Nanobody changes at the surface of an Embleya DUF402 protein

The surface covered by this nanobody spanned exposed strands, helices and loops of its target, a DUF402 domain-containing protein from Embleya. All structures and outcomes here were computed, so each gain or loss in binding is a prediction rather than a measurement.

Target sequence: MPSIRLNNDTAAMLAIWVEPWGTDHWMRPHEKFTLLTGDGPEPDPDDVPFDVVFHDEGVSVWVNGAYEATVHDESGAEVSCGHQRPLDVMRAWTESAEAAAVADRPYLTPEIREMARRHAEDMRRALTEAEAAAATGAEPVAEVETESTIPNGVDATAGH

Starting nanobody: QVQLQQSGGGLVQAGGSLRLSCAASGRTSSAYFFGWFRQAPGKEREFVGGIIWLLGFTTYADSVRGRFTISRDDAKATVYLQMNSLKPEDTAVYYCATVRLRRGNLFDLDPDIWGQGTQVTVSS

Co-folded model of the target and the binder:
Amino acid sequence: MPSIRLNNDTAAMLAIWVEPWGTDHWMRPHEKFTLLTGDGPEPDPDDVPFDVVFHDEGVSVWVNGAYEATVHDESGAEVSCGHQRPLDVMRAWTESAEAAAVADRPYLTPEIREMARRHAEDMRRALTEAEAAAATGAEPVAEVETESTIPNGVDATAGH
Amino acid sequence: QVQLQQSGGGLVQAGGSLRLSCAASGRTSSAYFFGWFRQAPGKEREFVGGIIWLLGFTTYADSVRGRFTISRDDAKATVYLQMNSLKPEDTAVYYCATVRLRRGNLFDLDPDIWGQGTQVTVSS
Repeated sequence: MPSIRLNNDTAAMLAIWVEPWGTDHWMRPHEKFTLLTGDGPEPDPDDVPFDVVFHDEGVSVWVNGAYEATVHDESGAEVSCGHQRPLDVMRAWTESAEAAAVADRPYLTPEIREMARRHAEDMRRALTEAEAAAATGAEPVAEVETESTIPNGVDATAGH
Repeated sequence: QVQLQQSGGGLVQAGGSLRLSCAASGRTSSAYFFGWFRQAPGKEREFVGGIIWLLGFTTYADSVRGRFTISRDDAKATVYLQMNSLKPEDTAVYYCATVRLRRGNLFDLDPDIWGQGTQVTVSS
């Protein structure tokens, strides 16, 4: 099964986006992550296992031909979505989620609006916990909960 | 990267059925939204229904709820709109649309990739 090593040999925090699932994983300077792929459809011979896109907001790794992918640190431990997400990013995304939940958009049917409202509340709670942890130096706990509404990559069919 | 190719459509009598297809020719995100929209002559484009792929969650505008059904075929990277009990007021050009990139906020779903459109005409 294909894998890719990611090395942040810069002096800055680097955002890694794993697509098509849209998960974010943040690398401190000099960290090394490994992205592992799971099972997938029959390989397309005209395709590559990964497309890597460098952009102003970080690096996106598109996983081709797999139904799931996991990210691991140097110890081999899995790192979840939101790992090491900076506090200012958490704040900005929370504000965006709160705004989206009340936006006047036709595709925000009552069902979608309730889900968006709950998501925004979860993000605000995670941000509040992260702000409290930063003030005391405690371990961040709440970032993991912002991904609880996104299933593990088992349902990811973008590998088609 | 992602291109959407639509098919289906055409002329049908009121009370009839049609199925529209929207096939992605590139990779589509399973965390992202696929939407169906329509535009009748002289009217603004309106939302018909959509699916949040990762959740398998579908939603519909009130005007089509109970008559239209959205489904997907993961092997073909295709989204379908099954339209039943069609009425003359369903006459429009139908568009599928999706979001190419979404970061952080799962529900800020502003489509930025659009299919070419397909005409649906429902005669009385």

Residues are numbered sequentially along each chain, not by an antibody scheme. At the start, CDR1 lay against target P20, W21 and W62, while CDR2 covered target E111, I112 and M115. CDR3 reached from target W17 to the helix bearing H119 and shared target Y107 with the framework. Each candidate was made from the best design so far, called the reference, and compared with it.

1. L106H changed a CDR3 leucine that grazed target H119 and I150. The candidate was a poorer predicted binder and was dropped. It could not be placed reliably on the target, so a cost from the more polar side chain was only a possibility.

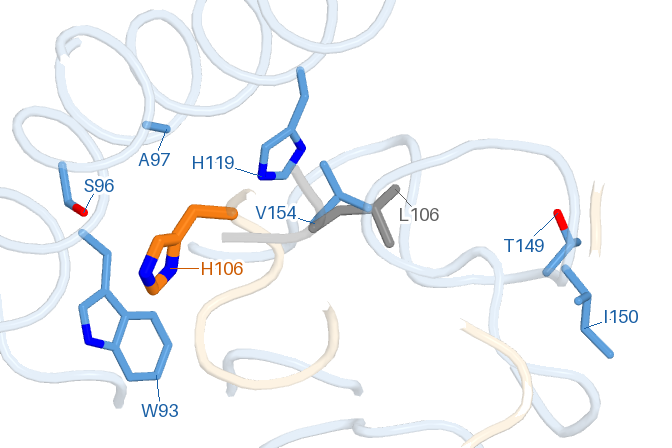
L106H is shown with the old side chain in gray, the new one in orange and target residues, including H119 and I150, in blue. Dashes in these pictures mark polar contacts in a single prediction; only those that persist from model to model count as bonds in the text.

2. L54V/L55R changed neighboring CDR2 leucines, the first resting on target I150 and the second skimming M115. The pair ranked lower, and its binding geometry was uncertain. Lost hydrophobic reach or the added charge could have been responsible.

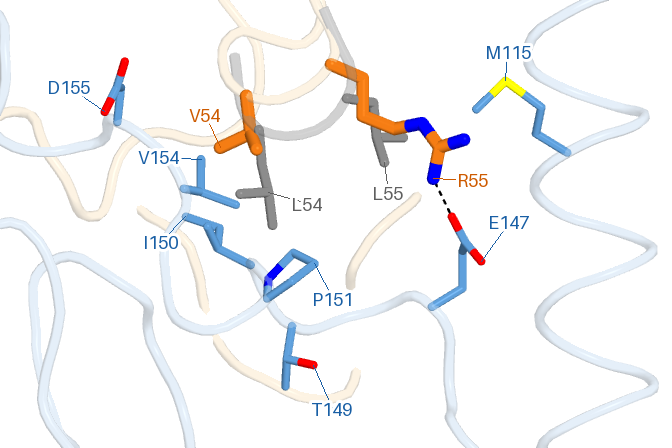
L54V/L55R is shown with target M115, I150 and V154.

3. L101G/D110P altered CDR3, where the leucine lightly touched target E19 and W62 and the aspartate hydrogen-bonded to target Y107. Predicted affinity was lower, and no dependable complex emerged. Proline cannot reproduce that side-chain bond, and either change may have disturbed the loop.

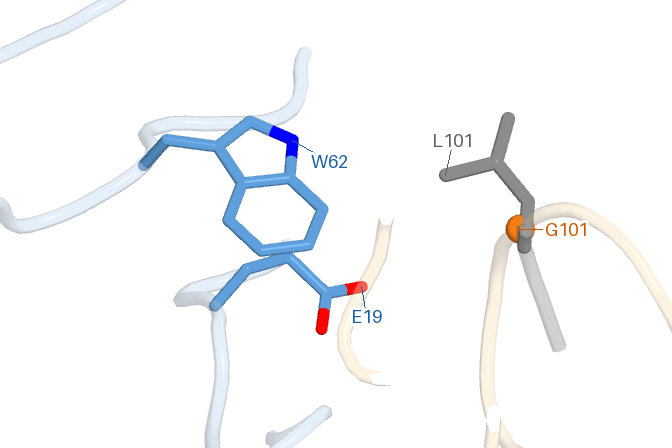
L101G is shown with target E19 and W62.

4. Y32F/I52F changed a CDR1 tyrosine that brushed target P20 and a CDR2 isoleucine seated on target I112. This candidate was predicted to bind more weakly. Its placement was unclear, and the effects of removing a hydroxyl and adding a ring could not be separated.

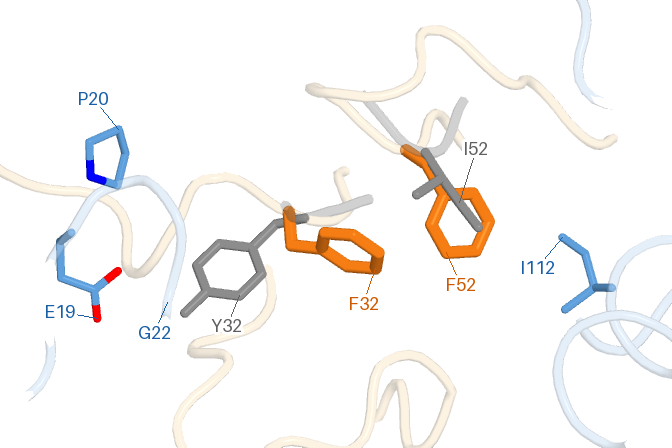
Y32F/I52F is shown with target E19, P20, G22 and I112.

5. F107L replaced a CDR3 ring lying across target M115, A116 and H119. The change was predicted to be damaging, leaving the starting nanobody as the reference. No trustworthy arrangement was found, but leucine plausibly covered this helical patch less fully.

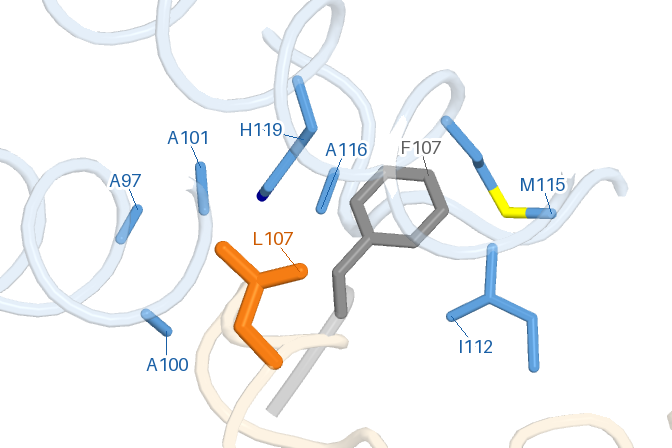
F107L is shown with target residues including M115, A116 and H119.

6. I52F/L101N changed the isoleucine on target I112 and the leucine at the edge of target E19 and W62. The candidate ranked higher and became the reference. The nanobody shifted, its F52 meeting both target I112 and M115 and its N101 grazing target W21 and G22. The ring may have filled the hydrophobic patch better, or asparagine may have suited a lightly buried site. Since I52F had lost alongside Y32F, the ring could not be credited alone.

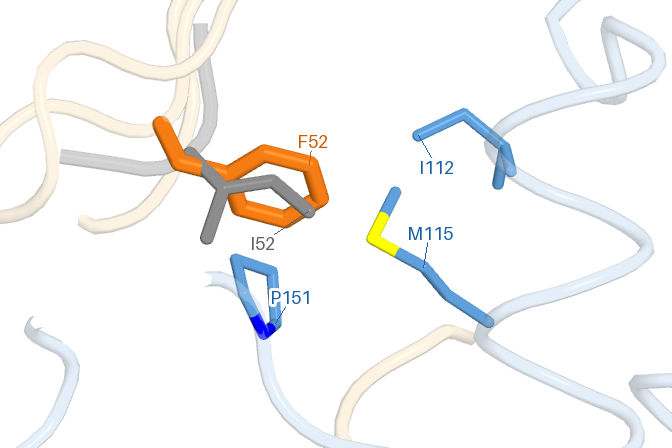
I52F is shown with target I112, M115 and P151.

7. N101S/F107S changed the asparagine near target W21 and G22 and the ring on target M115, A116 and H119. Predicted affinity was far lower, with no reliable model of the complex. Given the earlier F107L result, loss of the aromatic surface was the likelier cause, although N101S may have contributed.

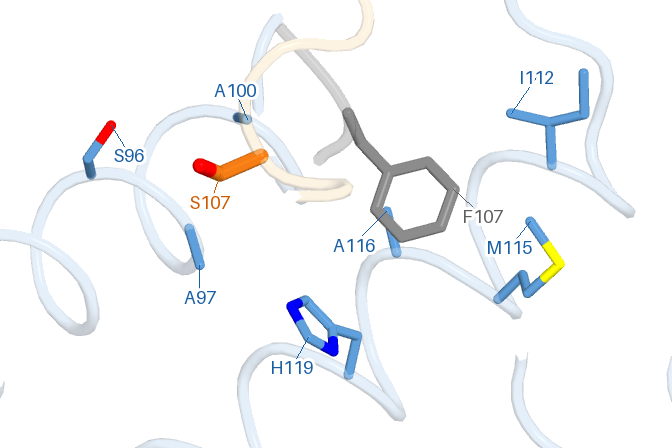
F107S is shown with target residues including M115, A116 and H119.

8. L106P replaced a CDR3 leucine that now rested against target H119. The candidate was predicted to bind more tightly and was carried forward. Proline kept that contact and added target N152. Elsewhere, binder L54 gained target P20 and W21, and binder L55 gained target A156. Proline restricts the backbone and may have held a favorable loop shape, which histidine would not have enforced.

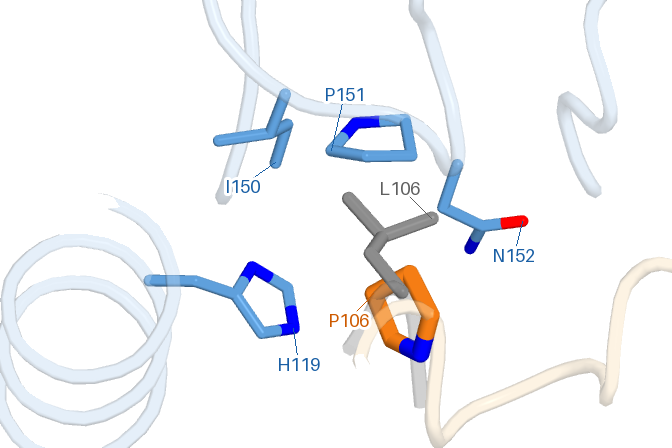
L106P is shown with target H119, I150, P151 and N152.

9. G104A added a methyl group to a CDR3 glycine in faint contact with target W17, W93 and N152. It ranked lower and was discarded. Alanine settled against target W93, while binder L55 traded target V154 and A156 for P151. The loop may have needed the backbone freedom of glycine more than an extra contact.

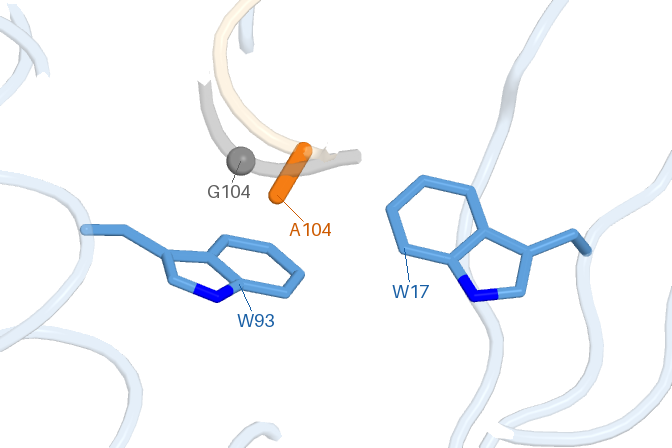
G104A is shown with target W17 and W93.

10. F57L/L109M changed a CDR2 ring covering target E111 and M115 and a CDR3 leucine that held target Y107 through packing and a backbone hydrogen bond. This was a far poorer predicted binder. Binder L57 lost target E111, whereas M109 kept its hold and added target I112. The nanobody moved, gaining contacts elsewhere but separating its F47 from target P106. The ring may have helped set the orientation, though neither change was tested alone.

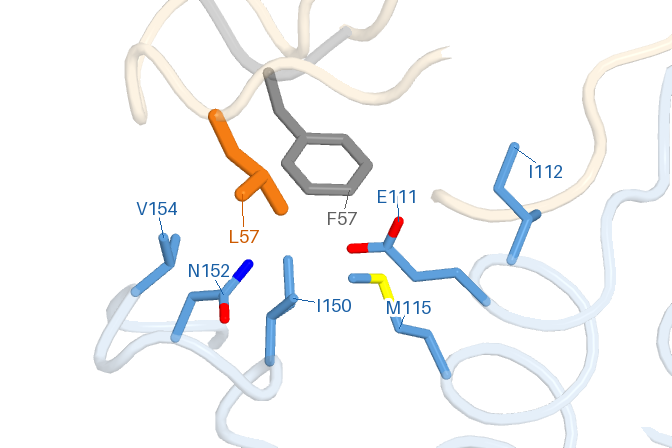
F57L is shown with target residues including E111, I112 and M115.

11. T28N/F107L changed a CDR1 threonine with no stable target contact and the ring on target M115, A116 and H119. The pair was predicted to be damaging. Binder N28 only brushed target D51 and N64, L107 kept the ring's partners, and other contacts appeared. These contacts did not explain the loss, although it agreed with the earlier F107L result.

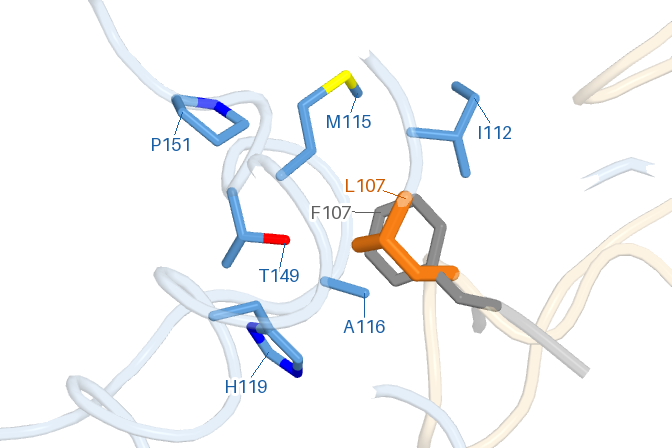
F107L is shown with target residues including M115, H119 and P151.

12. S30R/L55I changed a CDR1 serine that skimmed target W62 and a CDR2 leucine lying on target V154 and A156. Predicted affinity was higher, and both changes entered the reference. Binder R30 formed a salt bridge with target D51, lay against W62 and hydrogen-bonded to N64, while binder I55 only grazed target P151 and A156. Binder N105 gained a hydrogen bond to the target S96 backbone, and binder R103 lost its salt bridge to target E19. Arginine's reach and charge offered a plausible explanation, but its effect was not isolated.

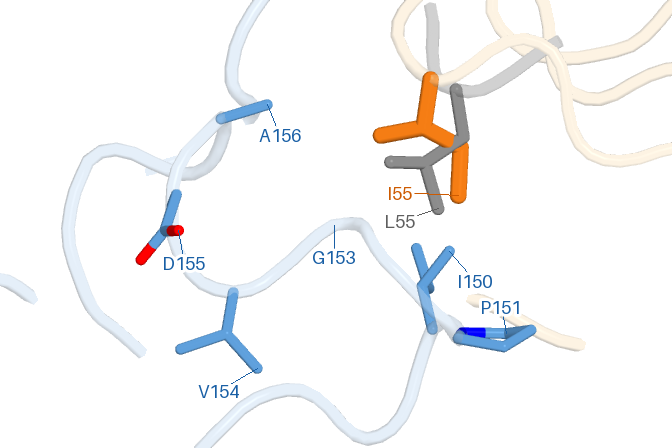
L55I is shown with target residues including P151, V154 and A156.

13. F107L, made in the new reference, replaced the ring spanning target M115, A116 and H119. The candidate was predicted to bind more weakly. Leucine retained those partners, but binder R30, T59 and N105 lost packing even as F52 and P106 gained some. Touching the same residues apparently did not reproduce the fit of a broad, flat ring.

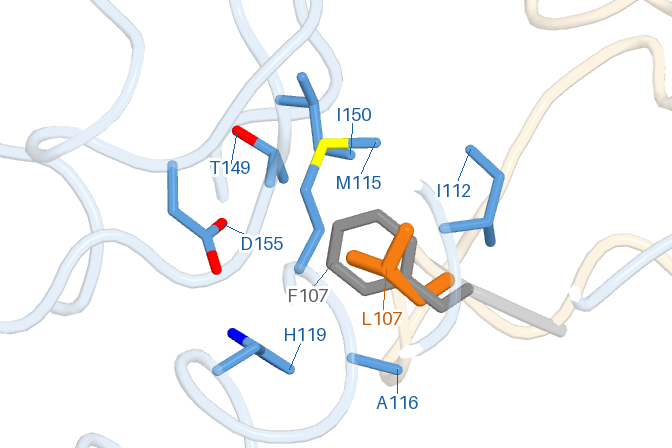
F107L is shown with target residues including M115, A116 and H119.

14. I55V/L109F changed the isoleucine bordering target P151 and A156 and the leucine on target Y107. It ranked lower. Binder V55 had no lasting contact, while F109 preserved both packing and the backbone bond. Binder D108 gained a salt bridge to target R105, but binder R30 and D110 lost packing against target W62 and Y107, respectively. Those losses may have outweighed the gain.

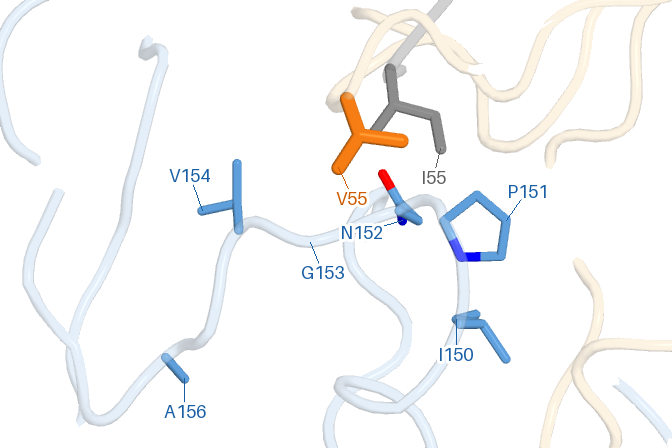
I55V is shown with target residues including P151, V154 and A156.

15. Y32W enlarged a CDR1 residue that had no persistent contact with the target. The result was a poorer predicted binder. Tryptophan found no stable partner either, and the nanobody shifted. Its P106 reached target T149, but its F47 and D110 lost packing against target T109 and Y107. The added bulk probably acted indirectly.

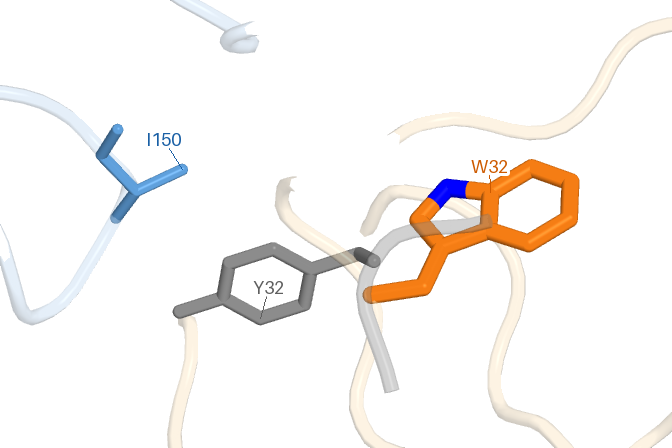
Y32W is shown with target I150.

The best design was candidate 12, which carried S30R/I52F/L55I/L101N/L106P. It ranked far higher than the starting nanobody, and its interface was predicted with confidence.

Final nanobody: QVQLQQSGGGLVQAGGSLRLSCAASGRTSRAYFFGWFRQAPGKEREFVGGIFWLIGFTTYADSVRGRFTISRDDAKATVYLQMNSLKPEDTAVYYCATVRNRRGNPFDLDPDIWGQGTQVTVSS

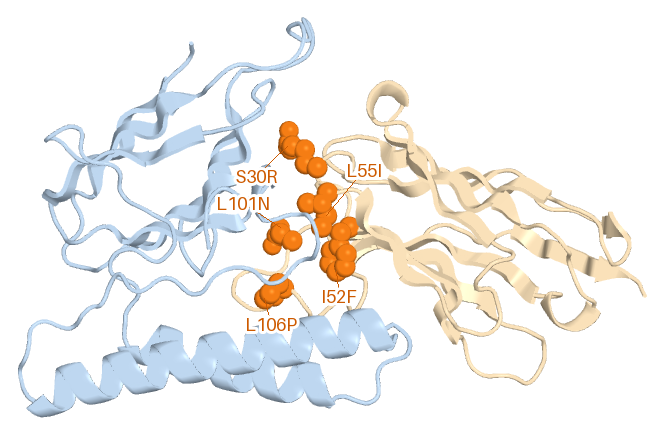
The final complex is shown with the target in pale blue, the binder in pale orange and the side chains that differ from the start as orange spheres.

Overall, the predictions favored aromatic cover of the target helix running from E111 to H119, supplied by binder F52, F57 and F107. The evidence was clearest for F107. Binder T59 and R65 added polar contacts to target E111, while binder F47, L109 and D110 gathered around target Y107. On the target strands, long basic side chains suited the mixture of acids and tryptophans: binder R30 met D51 and W62, and binder R103 met E57 and W17. In CDR3, the predictions preferred proline at 106 and glycine at 104. They disfavored smaller side chains at binder position 107 and tryptophan at 32 and, on the weaker evidence of paired changes, replacement of binder F57, L109 or D110.